Minibinder variants against bacterial chorismate mutase

Target, bacterial chorismate mutase: MSDDWWHERLSHYREVIRSMDHEILELIEKRMKACAEIGEIKIHLNKPVFDPEQEKMVLKDKAKTGAALGLDEGFVKDLMILIMNYSKRLQSQRVTIAEKENRYFAEKTGELVTR

Starting binder: MTKEEAREMLNEIYEIVKKMEGSYEALFAFIMADFEAGDDQLLLWNIELFLVLLEDDLEEDDDMDDEDREDDKRLIELVREFIEEFKEQ

Computed backbone of the complex, before any changes:
Amino acid sequence: MSDDWWHERLSHYREVIRSMDHEILELIEKRMKACAEIGEIKIHLNKPVFDPEQEKMVLKDKAKTGAALGLDEGFVKDLMILIMNYSKRLQSQRVTIAEKENRYFAEKTGELVTR
Amino acid sequence: MTKEEAREMLNEIYEIVKKMEGSYEALFAFIMADFEAGDDQLLLWNIELFLVLLEDDLEEDDDMDDEDREDDKRLIELVREFIEEFKEQ
């Protein structure tokens, strides 16, 4: 095997990694959108957007899933905390907006609107 | 509770977290960042998650020795105290 053949293989796998990184980012973006939709549904249903028992179960479940795939459990927990906190930041902003809209709407009707 | 008092309480908890094997450091780093940014809602969301996780650990770890169990119970009480006092403002 020539050195050129090995450099071509290195270049090939670098492209594979770049493609995988892109897919990871796309999946994170899709996950963000799904979480945002769940948050909007909870706001509409007047249910708490924050659910720590559910977050606990997700963390425990993904730690188990990652271990089954051969991933370090601590790494998976840290990764999920990072991704979940990114989603929670968006949901928190949307909760704040929804609360302000209800307070403004309540003043126009003369009644306090609770959500 | 003043913001300075809250910071000191959170720092005390964070020093304990850094010594734990439970890998809570990433979560508590977000708690500290939210506190410093003045994002009270995210702060409370994340610290309440931390409390739920601590309570679950205490409940599920039958191998924990008595000293570690008492330390974890004390930590849980510190976290509960912070949440209660912070919400009263």
């Amino acid at each position: 095997m020539s050195d050129d053949w090995w450099h071509e293989r290195l270049s090939h796998y670098r492209e594979v990694i770049r493609s995988m990184d892109h897919e990871i980012l796309e999946l994170i973006e899709k996950r963000m959108k799904a979480c945002a939709e769940i948050g909007e549904i909870k706001i509409h249903l007047n249910k708490p957007v924050f659910d720590p028992e559910q977050e606990k179960m997700v963390l425990k479940d993904k730690a188990k899933t990652g271990a089954a795939l051969g991933l370090d459990e601590g790494f998976v927990k840290d990764l999920m905390i990072l991704i979940m906190n990114y989603s929670k930041r968006l949901q928190s902003q949307r909760v704040t907006i929804a609360e302000k809209e209800n307070r403004y709407f309540a003043e126009k009707t003369g009644e306090l609107v609770t959500r | 509770m003043t913001k300075e008092e809250a910071r000191e309480m959170l720092n005390e908890i964070y020093e304990i977290v850094k010594k734990m094997e439970g890998s809570y450091e990433a979560l508590f780093a977000f708690i500290m960042a939210d506190f410093e940014a003045g994002d009270d809602q995210l702060l409370l969301w994340n610290i309440e998650l931390f409390l739920v996780l601590l309570e679950d650990d205490l409940e599920e770890d039958d191998d924990m020795d008595d000293e570690d169990r008492e330390d974890d119970k004390r930590l849980i009480e510190l976290v509960r105290e912070f949440i209660e006092e912070f919400k009263e403002q």

All structures, and all judgments of whether a change strengthened, weakened or preserved binding, were computed rather than measured.

1. Binder Phe30 to His in helix 2, with Leu53 to Asp and Asp56 to Tyr in helix 3, was strongly disfavored against the starting design, the first reference. The variant could not be placed reliably. Phe30 had lain against target Ile81, Leu82 and Asn85, Leu53 against target Lys56 and Leu59, and Asp56 had formed salt bridges with target Lys56 and Lys60. Nonpolar packing and charge pairing probably suffered together.

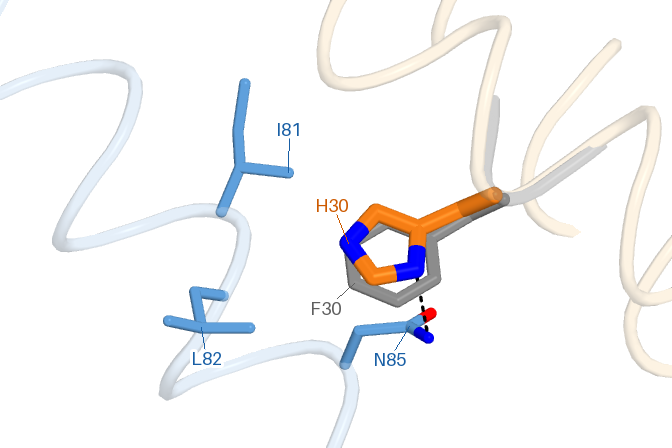
Binder Phe30 to His, with the old side chain gray, the new one orange, and target Ile81, Leu82 and Asn85 blue. Only one of the repeated predictions is pictured each time, with dashes for its possible hydrogen bonds; the discussion ignores those that don't recur across predictions.

2. With binder Gln41 to Ile and Trp45 to Ser, in helix 3, the modelled interface deteriorated. Ile41 traded hydrogen bonding to target Ser92 for packing against Ser92 and Phe50. Trp45 had covered target Val49, Phe50, Lys88, Gln91, Ser92 and Val95, whereas serine only touched Phe50 and hydrogen-bonded to Lys88. The reduced coverage may have contributed.

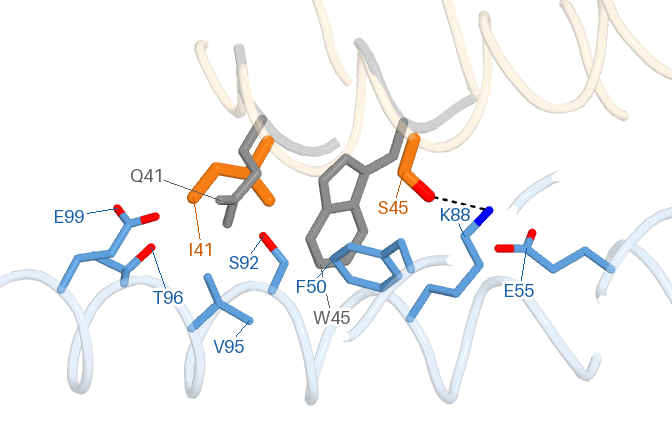
Binder Trp45 to Ser and Gln41 to Ile, with target Phe50, Lys88, Ser92 and Val95.

3. The calculation strongly disfavored Glu48 to His, Leu53 to Arg and Glu60 to Ser, all in binder helix 3. No dependable binding arrangement emerged. Glu48 had rested on target Phe50 and Glu60 had paired with target Lys60. Arginine in place of Leu53 would bring positive charge toward target Lys56 and nonpolar Leu59, a plausible mismatch.

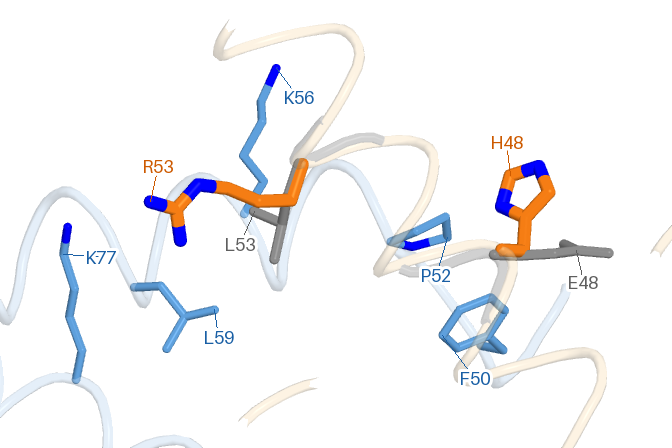
Binder Leu53 to Arg and Glu48 to His, overlaid on the reference pose, with target Phe50, Pro52, Lys56 and Leu59.

4. Binder Phe30 to Leu, Asp34 to Ala and Gln41 to Ile improved the modelled interface, and this variant became the reference. Leu30 kept the packing against target Ile81, Leu82 and Asn85, while Ala34 gave up a salt bridge from helix 2 to target Arg89. Ile41 lay against target Ser92 and Val95, and binder Asp39 took over hydrogen bonding to Ser92. Better nonpolar fit may have outweighed the lost charge pair, though no single change can be credited.

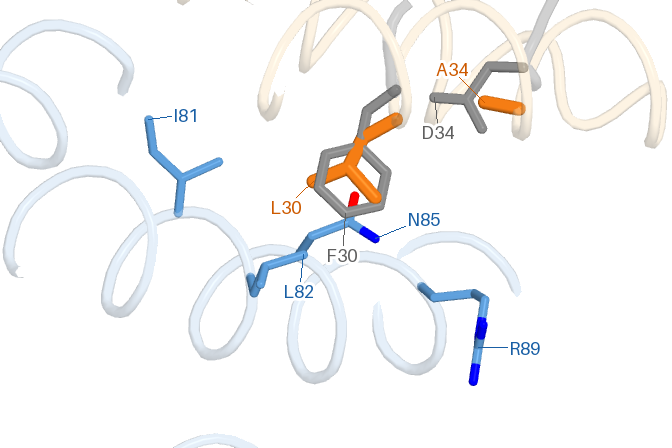
Binder Phe30 to Leu and Asp34 to Ala, with target Ile81, Leu82, Asn85 and Arg89.

5. After Trp45 to Tyr, Glu48 to Tyr and Leu49 to Arg in binder helix 3, the modelled interface deteriorated sharply. Tyr45 hydrogen-bonded to target Glu55, Arg49 formed a salt bridge with it, and Tyr48 reached target Thr109. However, the binder shifted, losing contacts from Leu27, Asn46 and Val52 to target Ile81, Lys88 and Pro52, respectively. The new polar bonds apparently did not offset the disturbed fit.

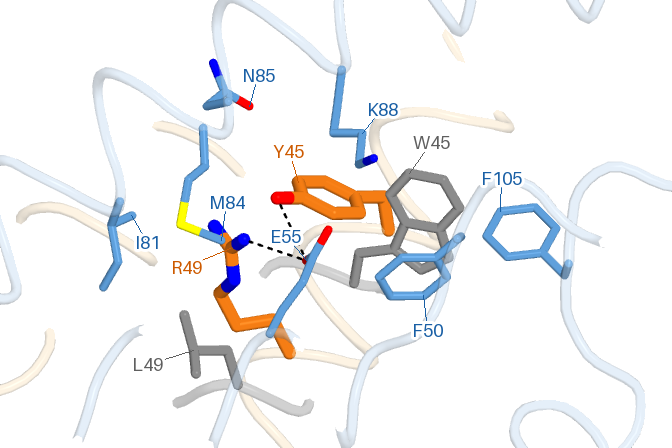
Binder Trp45 to Tyr and Leu49 to Arg, with target Phe50, Glu55, Met84 and Lys88.

6. Binder Ser23 to Arg, Leu30 to Tyr and Asn46 to Ala were heavily disfavored. Loop position 23 still only grazed target Asp78, and Tyr30 kept leucine's partners. Ala46, in helix 3, lost the hydrogen bonds to target Asn85 and Lys88, a likely cost. Binder Ala26 also parted from target Asp78, and binder Leu49 from target Glu55.

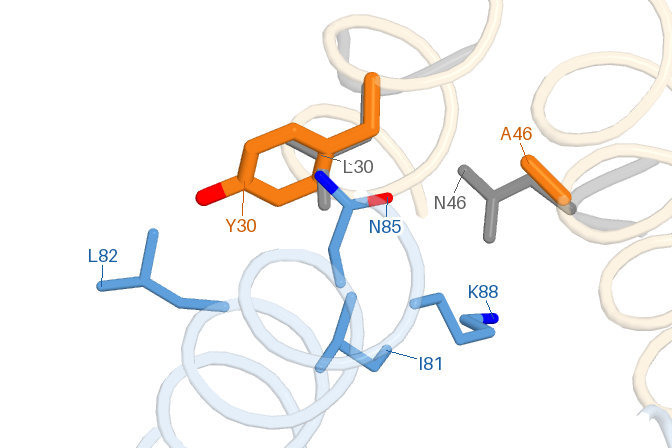
Binder Leu30 to Tyr and Asn46 to Ala, with target Ile81, Leu82, Asn85 and Lys88.

7. The modelled interface deteriorated with binder Leu27 to Ala and Asp56 to Asn. Alanine in helix 2 hardly reached target Ile81, where leucine had packed. Asn56 still lay against target Lys56 but, being neutral, lost the salt bridges to Lys56 and Lys60. Either loss could explain the result.

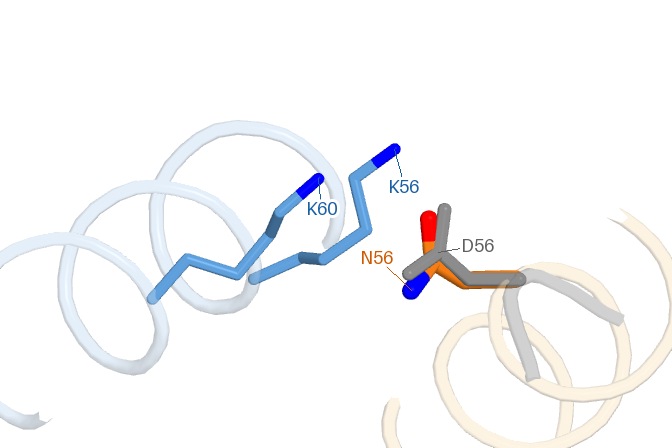
Binder Asp56 to Asn, with target Lys56 and Lys60.

8. Binder Asn11 to Asp, Trp45 to Ser and Glu60 to Asn left the modelled interface about unchanged, and the reference stayed. Position 11, in helix 1, had no lasting target contact, and Asn60 lost the salt bridge to target Lys60. Ser45 again exchanged broad packing for a hydrogen bond to target Lys88. New contacts from binder Ile41, Leu49 and Val52 to target Phe50, Leu59 and Glu53, respectively, may have compensated. Tryptophan was thus replaceable in this setting.

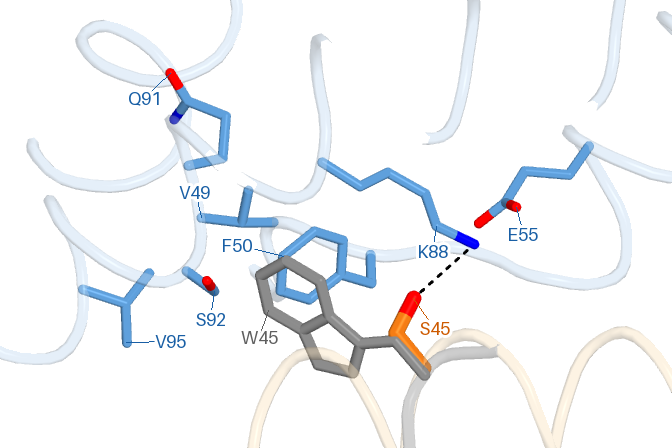
Binder Trp45 to Ser, with target Val49, Phe50, Lys88, Gln91, Ser92 and Val95.

9. A large deterioration of the modelled interface followed binder Leu30 to Glu, Ile41 to Asn and Asn46 to Val. Glu30 lost target Ile81, and Asn41 swapped packing against target Ser92 and Val95 for a hydrogen bond to Thr96. Valine's side chain could not hydrogen-bond to target Asn85 or Lys88. Each change plausibly put the wrong polarity at its site.

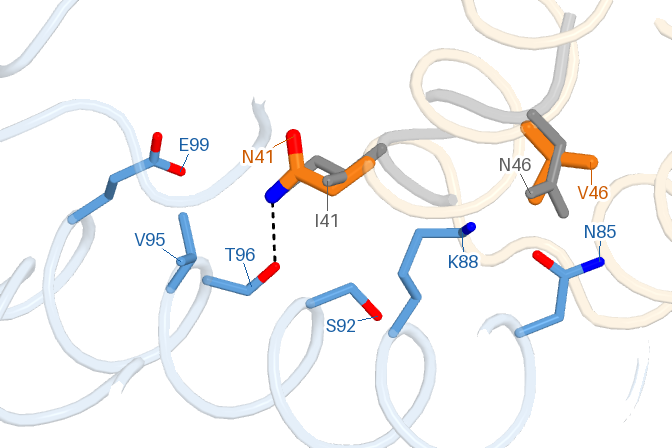
Binder Ile41 to Asn and Asn46 to Val, with target Asn85, Lys88, Ser92, Val95 and Thr96.

10. The calculation favored binder Glu48 to Gln with Glu77 to Val, and both entered the reference. Gln48 rested on target Phe50 as glutamate had, while position 77, in helix 4, made no lasting target contact before or after. Both changes removed negative charge, but the contacts did not explain the gain.

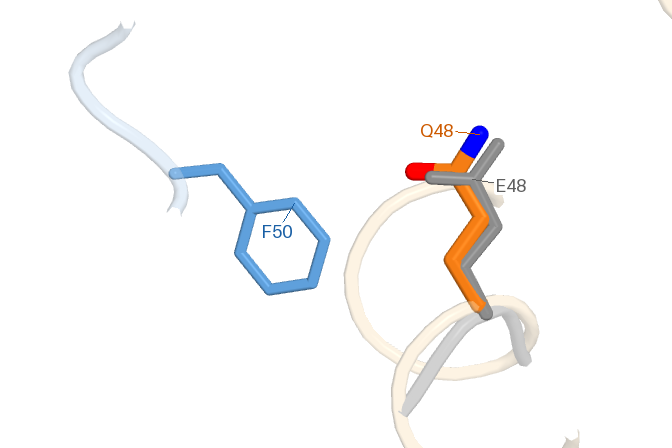
Binder Glu48 to Gln, with target Phe50.

11. Leu42 to His and Asp56 to Glu, in binder helix 3, were strongly disfavored. Glu56 preserved aspartate's salt bridges, but His42 lost target Lys88 and kept only Arg89. Binder Leu30 left target Ile81, and binder Asp39 and Ile41 left target Ser92. New salt bridges from binder Asp39 to target Arg89 and binder Glu60 to target Lys60 seemingly could not compensate.

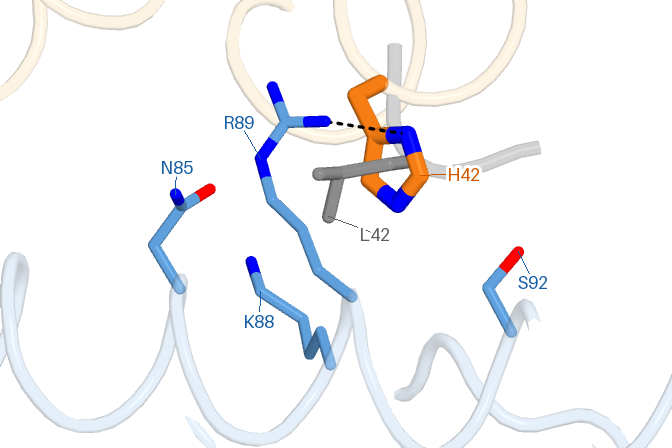
Binder Leu42 to His, with target Asn85, Lys88, Arg89 and Ser92.

12. With binder Lys19 to Arg, Gly22 to Ser and Ala26 to Val, the modelled interface improved, giving a new reference. Positions 19, in helix 1, and 22, in a loop, had no persistent target partners. Val26, in helix 2, kept target Asp78 and also reached Leu82. That added nonpolar contact is a likely explanation, although it was not tested alone.

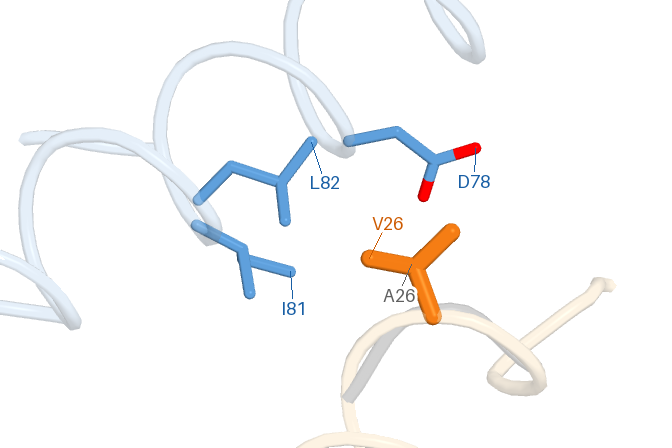
Binder Ala26 to Val, with target Asp78, Ile81 and Leu82.

13. The modelled interface deteriorated greatly with Leu42 to Phe, Leu49 to Ile and Glu55 to Arg in binder helix 3. Phe42 added target Asn85 and Ser92, Ile49 added target Phe50 and Pro52, and Arg55 found no steady partner. Meanwhile binder Leu30, Asp39 and Ile41 lost target Ile81, Ser92 and Val95, respectively. The bulkier ring may have gained contact at their expense.

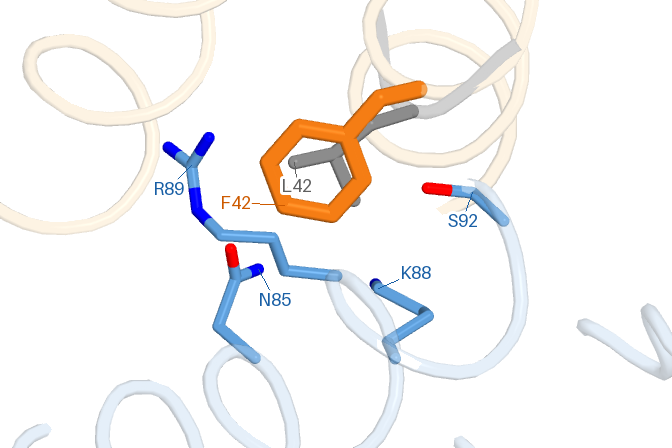
Binder Leu42 to Phe, with target Asn85, Lys88, Arg89 and Ser92.

14. Binder Ile41 to Asn, Gln48 to Glu and Phe86 to Met were disfavored. Asn41 again hydrogen-bonded to target Thr96, replacing isoleucine's packing against Ser92, Val95 and Thr96. Glu48 stayed on target Phe50, and position 86, in helix 4, remained outside the interface. The lost packing probably mattered, though the restored charge at 48 may also have.

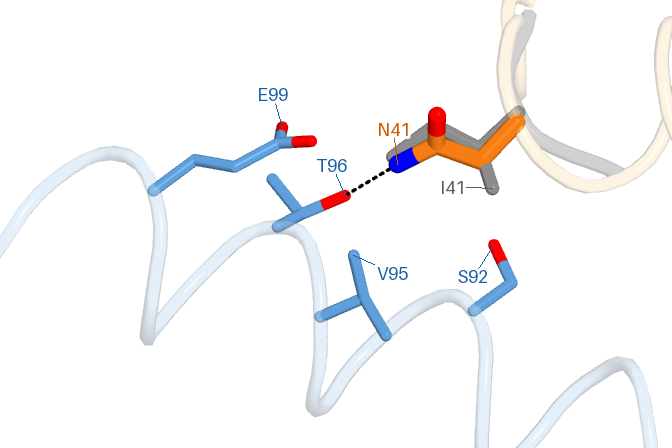
Binder Ile41 to Asn, with target Ser92, Val95, Thr96 and Glu99.

15. The calculation disfavored binder Val26 to Ser, Glu60 to Trp and Ile83 to Met. Ser26 hydrogen-bonded to target Asp78 but no longer reached Leu82. Glu60 had only brushed target Lys60, and neither Trp60 nor Met83, in helix 4, held a target contact. This again suggested a preference for nonpolar packing at binder position 26.

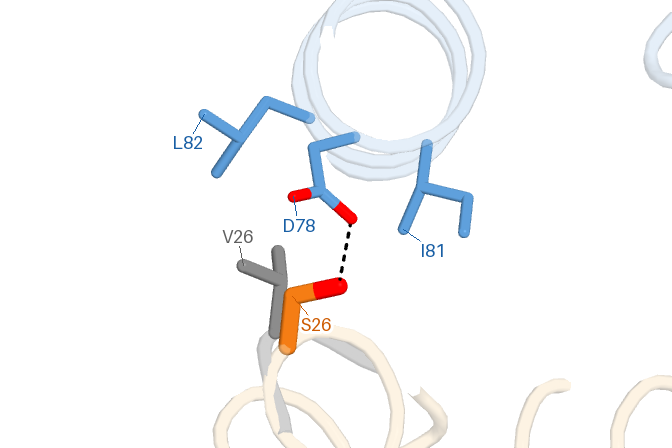
Binder Val26 to Ser, with target Asp78, Ile81 and Leu82.

16. Binder Leu30 to Ile, Leu49 to Lys and Glu55 to Tyr were disfavored by a wide margin. The variant's placement was too uncertain to assign contacts. Previously, Leu30 had met target Ile81, Leu82 and Asn85, Leu49 had met target Glu55, and the binder's own Glu55 had no stable partner. Altered branching at 30 or charge at 49 may have spoiled the fit.

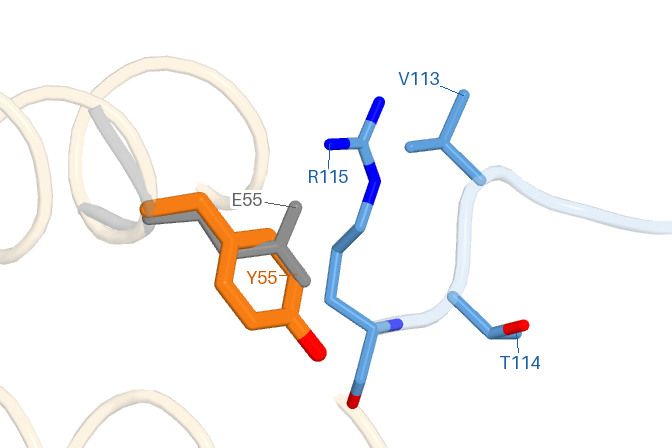
Binder Glu55 to Tyr, overlaid on the reference pose, with target Val113, Thr114 and Arg115.

17. After Leu53 to Ala and Glu59 to Arg in binder helix 3, the modelled interface deteriorated severely. Ala53 lost the packing against target Lys56 and Leu59, although binder Leu49 now reached those residues. Arg59, replacing a glutamate with no steady partner, put positive charge near target Lys56. Lost packing and repulsion were both plausible causes.

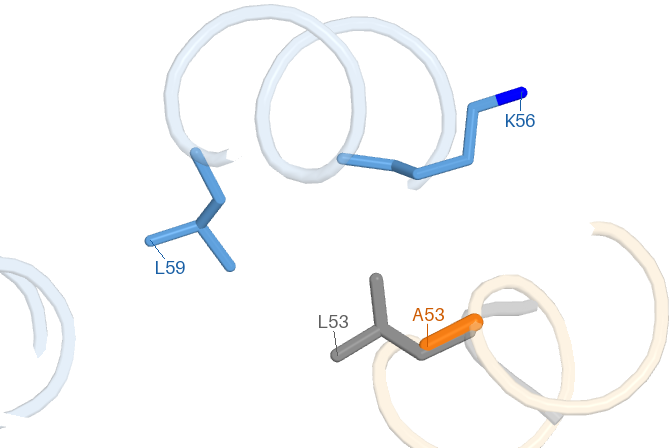
Binder Leu53 to Ala, with target Lys56 and Leu59.

18. Binder Val52 to Ile with Asp56 to Tyr, in helix 3, was disfavored. Ile52 kept target Pro52 and Lys56 and added Glu53. Tyr56 lay against target Lys56 and Lys60 without pairing with their charges. Binder Asp57 gained a salt bridge to target Lys60, which apparently did not replace what Asp56 had supplied.

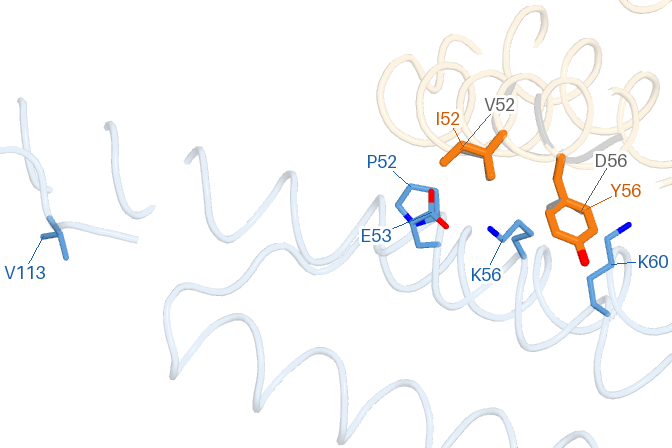
Binder Val52 to Ile and Asp56 to Tyr, with target Pro52, Glu53, Lys56 and Lys60.

19. The calculation strongly disfavored binder Leu42 to Ala, Glu55 to Val and Asp56 to Glu. Ala42 lost target Lys88 and Arg89, Val55 had no lasting contact, and Glu56 kept the salt bridges. The binder shifted, separating Leu30 from target Ile81, and Asp39 and Ile41 from target Ser92. The resemblance to variants 11 and 13 suggested that Leu42 helped seat the binder, though a cost from Glu56 could not be excluded.

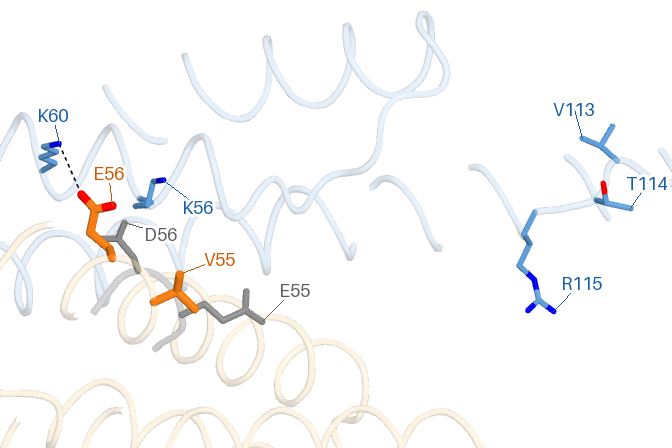
Binder Asp56 to Glu and Glu55 to Val, with target Lys56, Lys60, Val113, Thr114 and Arg115.

The best design overall was variant 12, which the calculation strongly favored over the start and whose interface was predicted with confidence. It carried Lys19 to Arg, Gly22 to Ser, Ala26 to Val, Phe30 to Leu, Asp34 to Ala, Gln41 to Ile, Glu48 to Gln and Glu77 to Val.

Final binder: MTKEEAREMLNEIYEIVKRMESSYEVLFALIMAAFEAGDDILLLWNIQLFLVLLEDDLEEDDDMDDEDREDDKRLIVLVREFIEEFKEQ

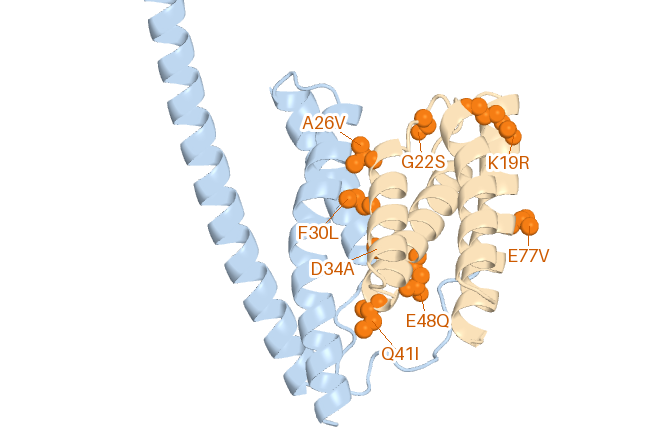
The final complex, with the target pale blue, the binder pale orange, and side chains that differ from the start as orange spheres.

The predictions favored an interface carried by binder helices 2 and 3, although preferences at single positions are inferred from grouped changes. Medium-sized nonpolar side chains suited much of it: Val26, Leu27 and Leu30 around target Ile81 and Leu82, Ile41 by target Val95, Leu42 against target Lys88 and Arg89, and Leu53 against target Lys56 and Leu59. The long carbon stems of lysine and arginine can support such packing. Binder Gln48, Leu49 and Val52 covered target Phe50, Glu55 and Pro52, respectively. Binder Trp45 spread widely around target Phe50 and Lys88, though serine was tolerated there in one combination.

The favored polar groups were an amide at binder position 46, hydrogen-bonding to target Asn85 and Lys88, and an aspartate at 56, pairing with target Lys56 and Lys60. Binder Asp39 added a hydrogen bond to target Ser92. The predictions went against variants that replaced binder Leu42, Asn46, Leu49 or Leu53, shortened Leu27, removed the charge at 56, or made 26, 30 or 41 polar. Extra hydrogen bonds and salt bridges seldom made up for disturbed packing.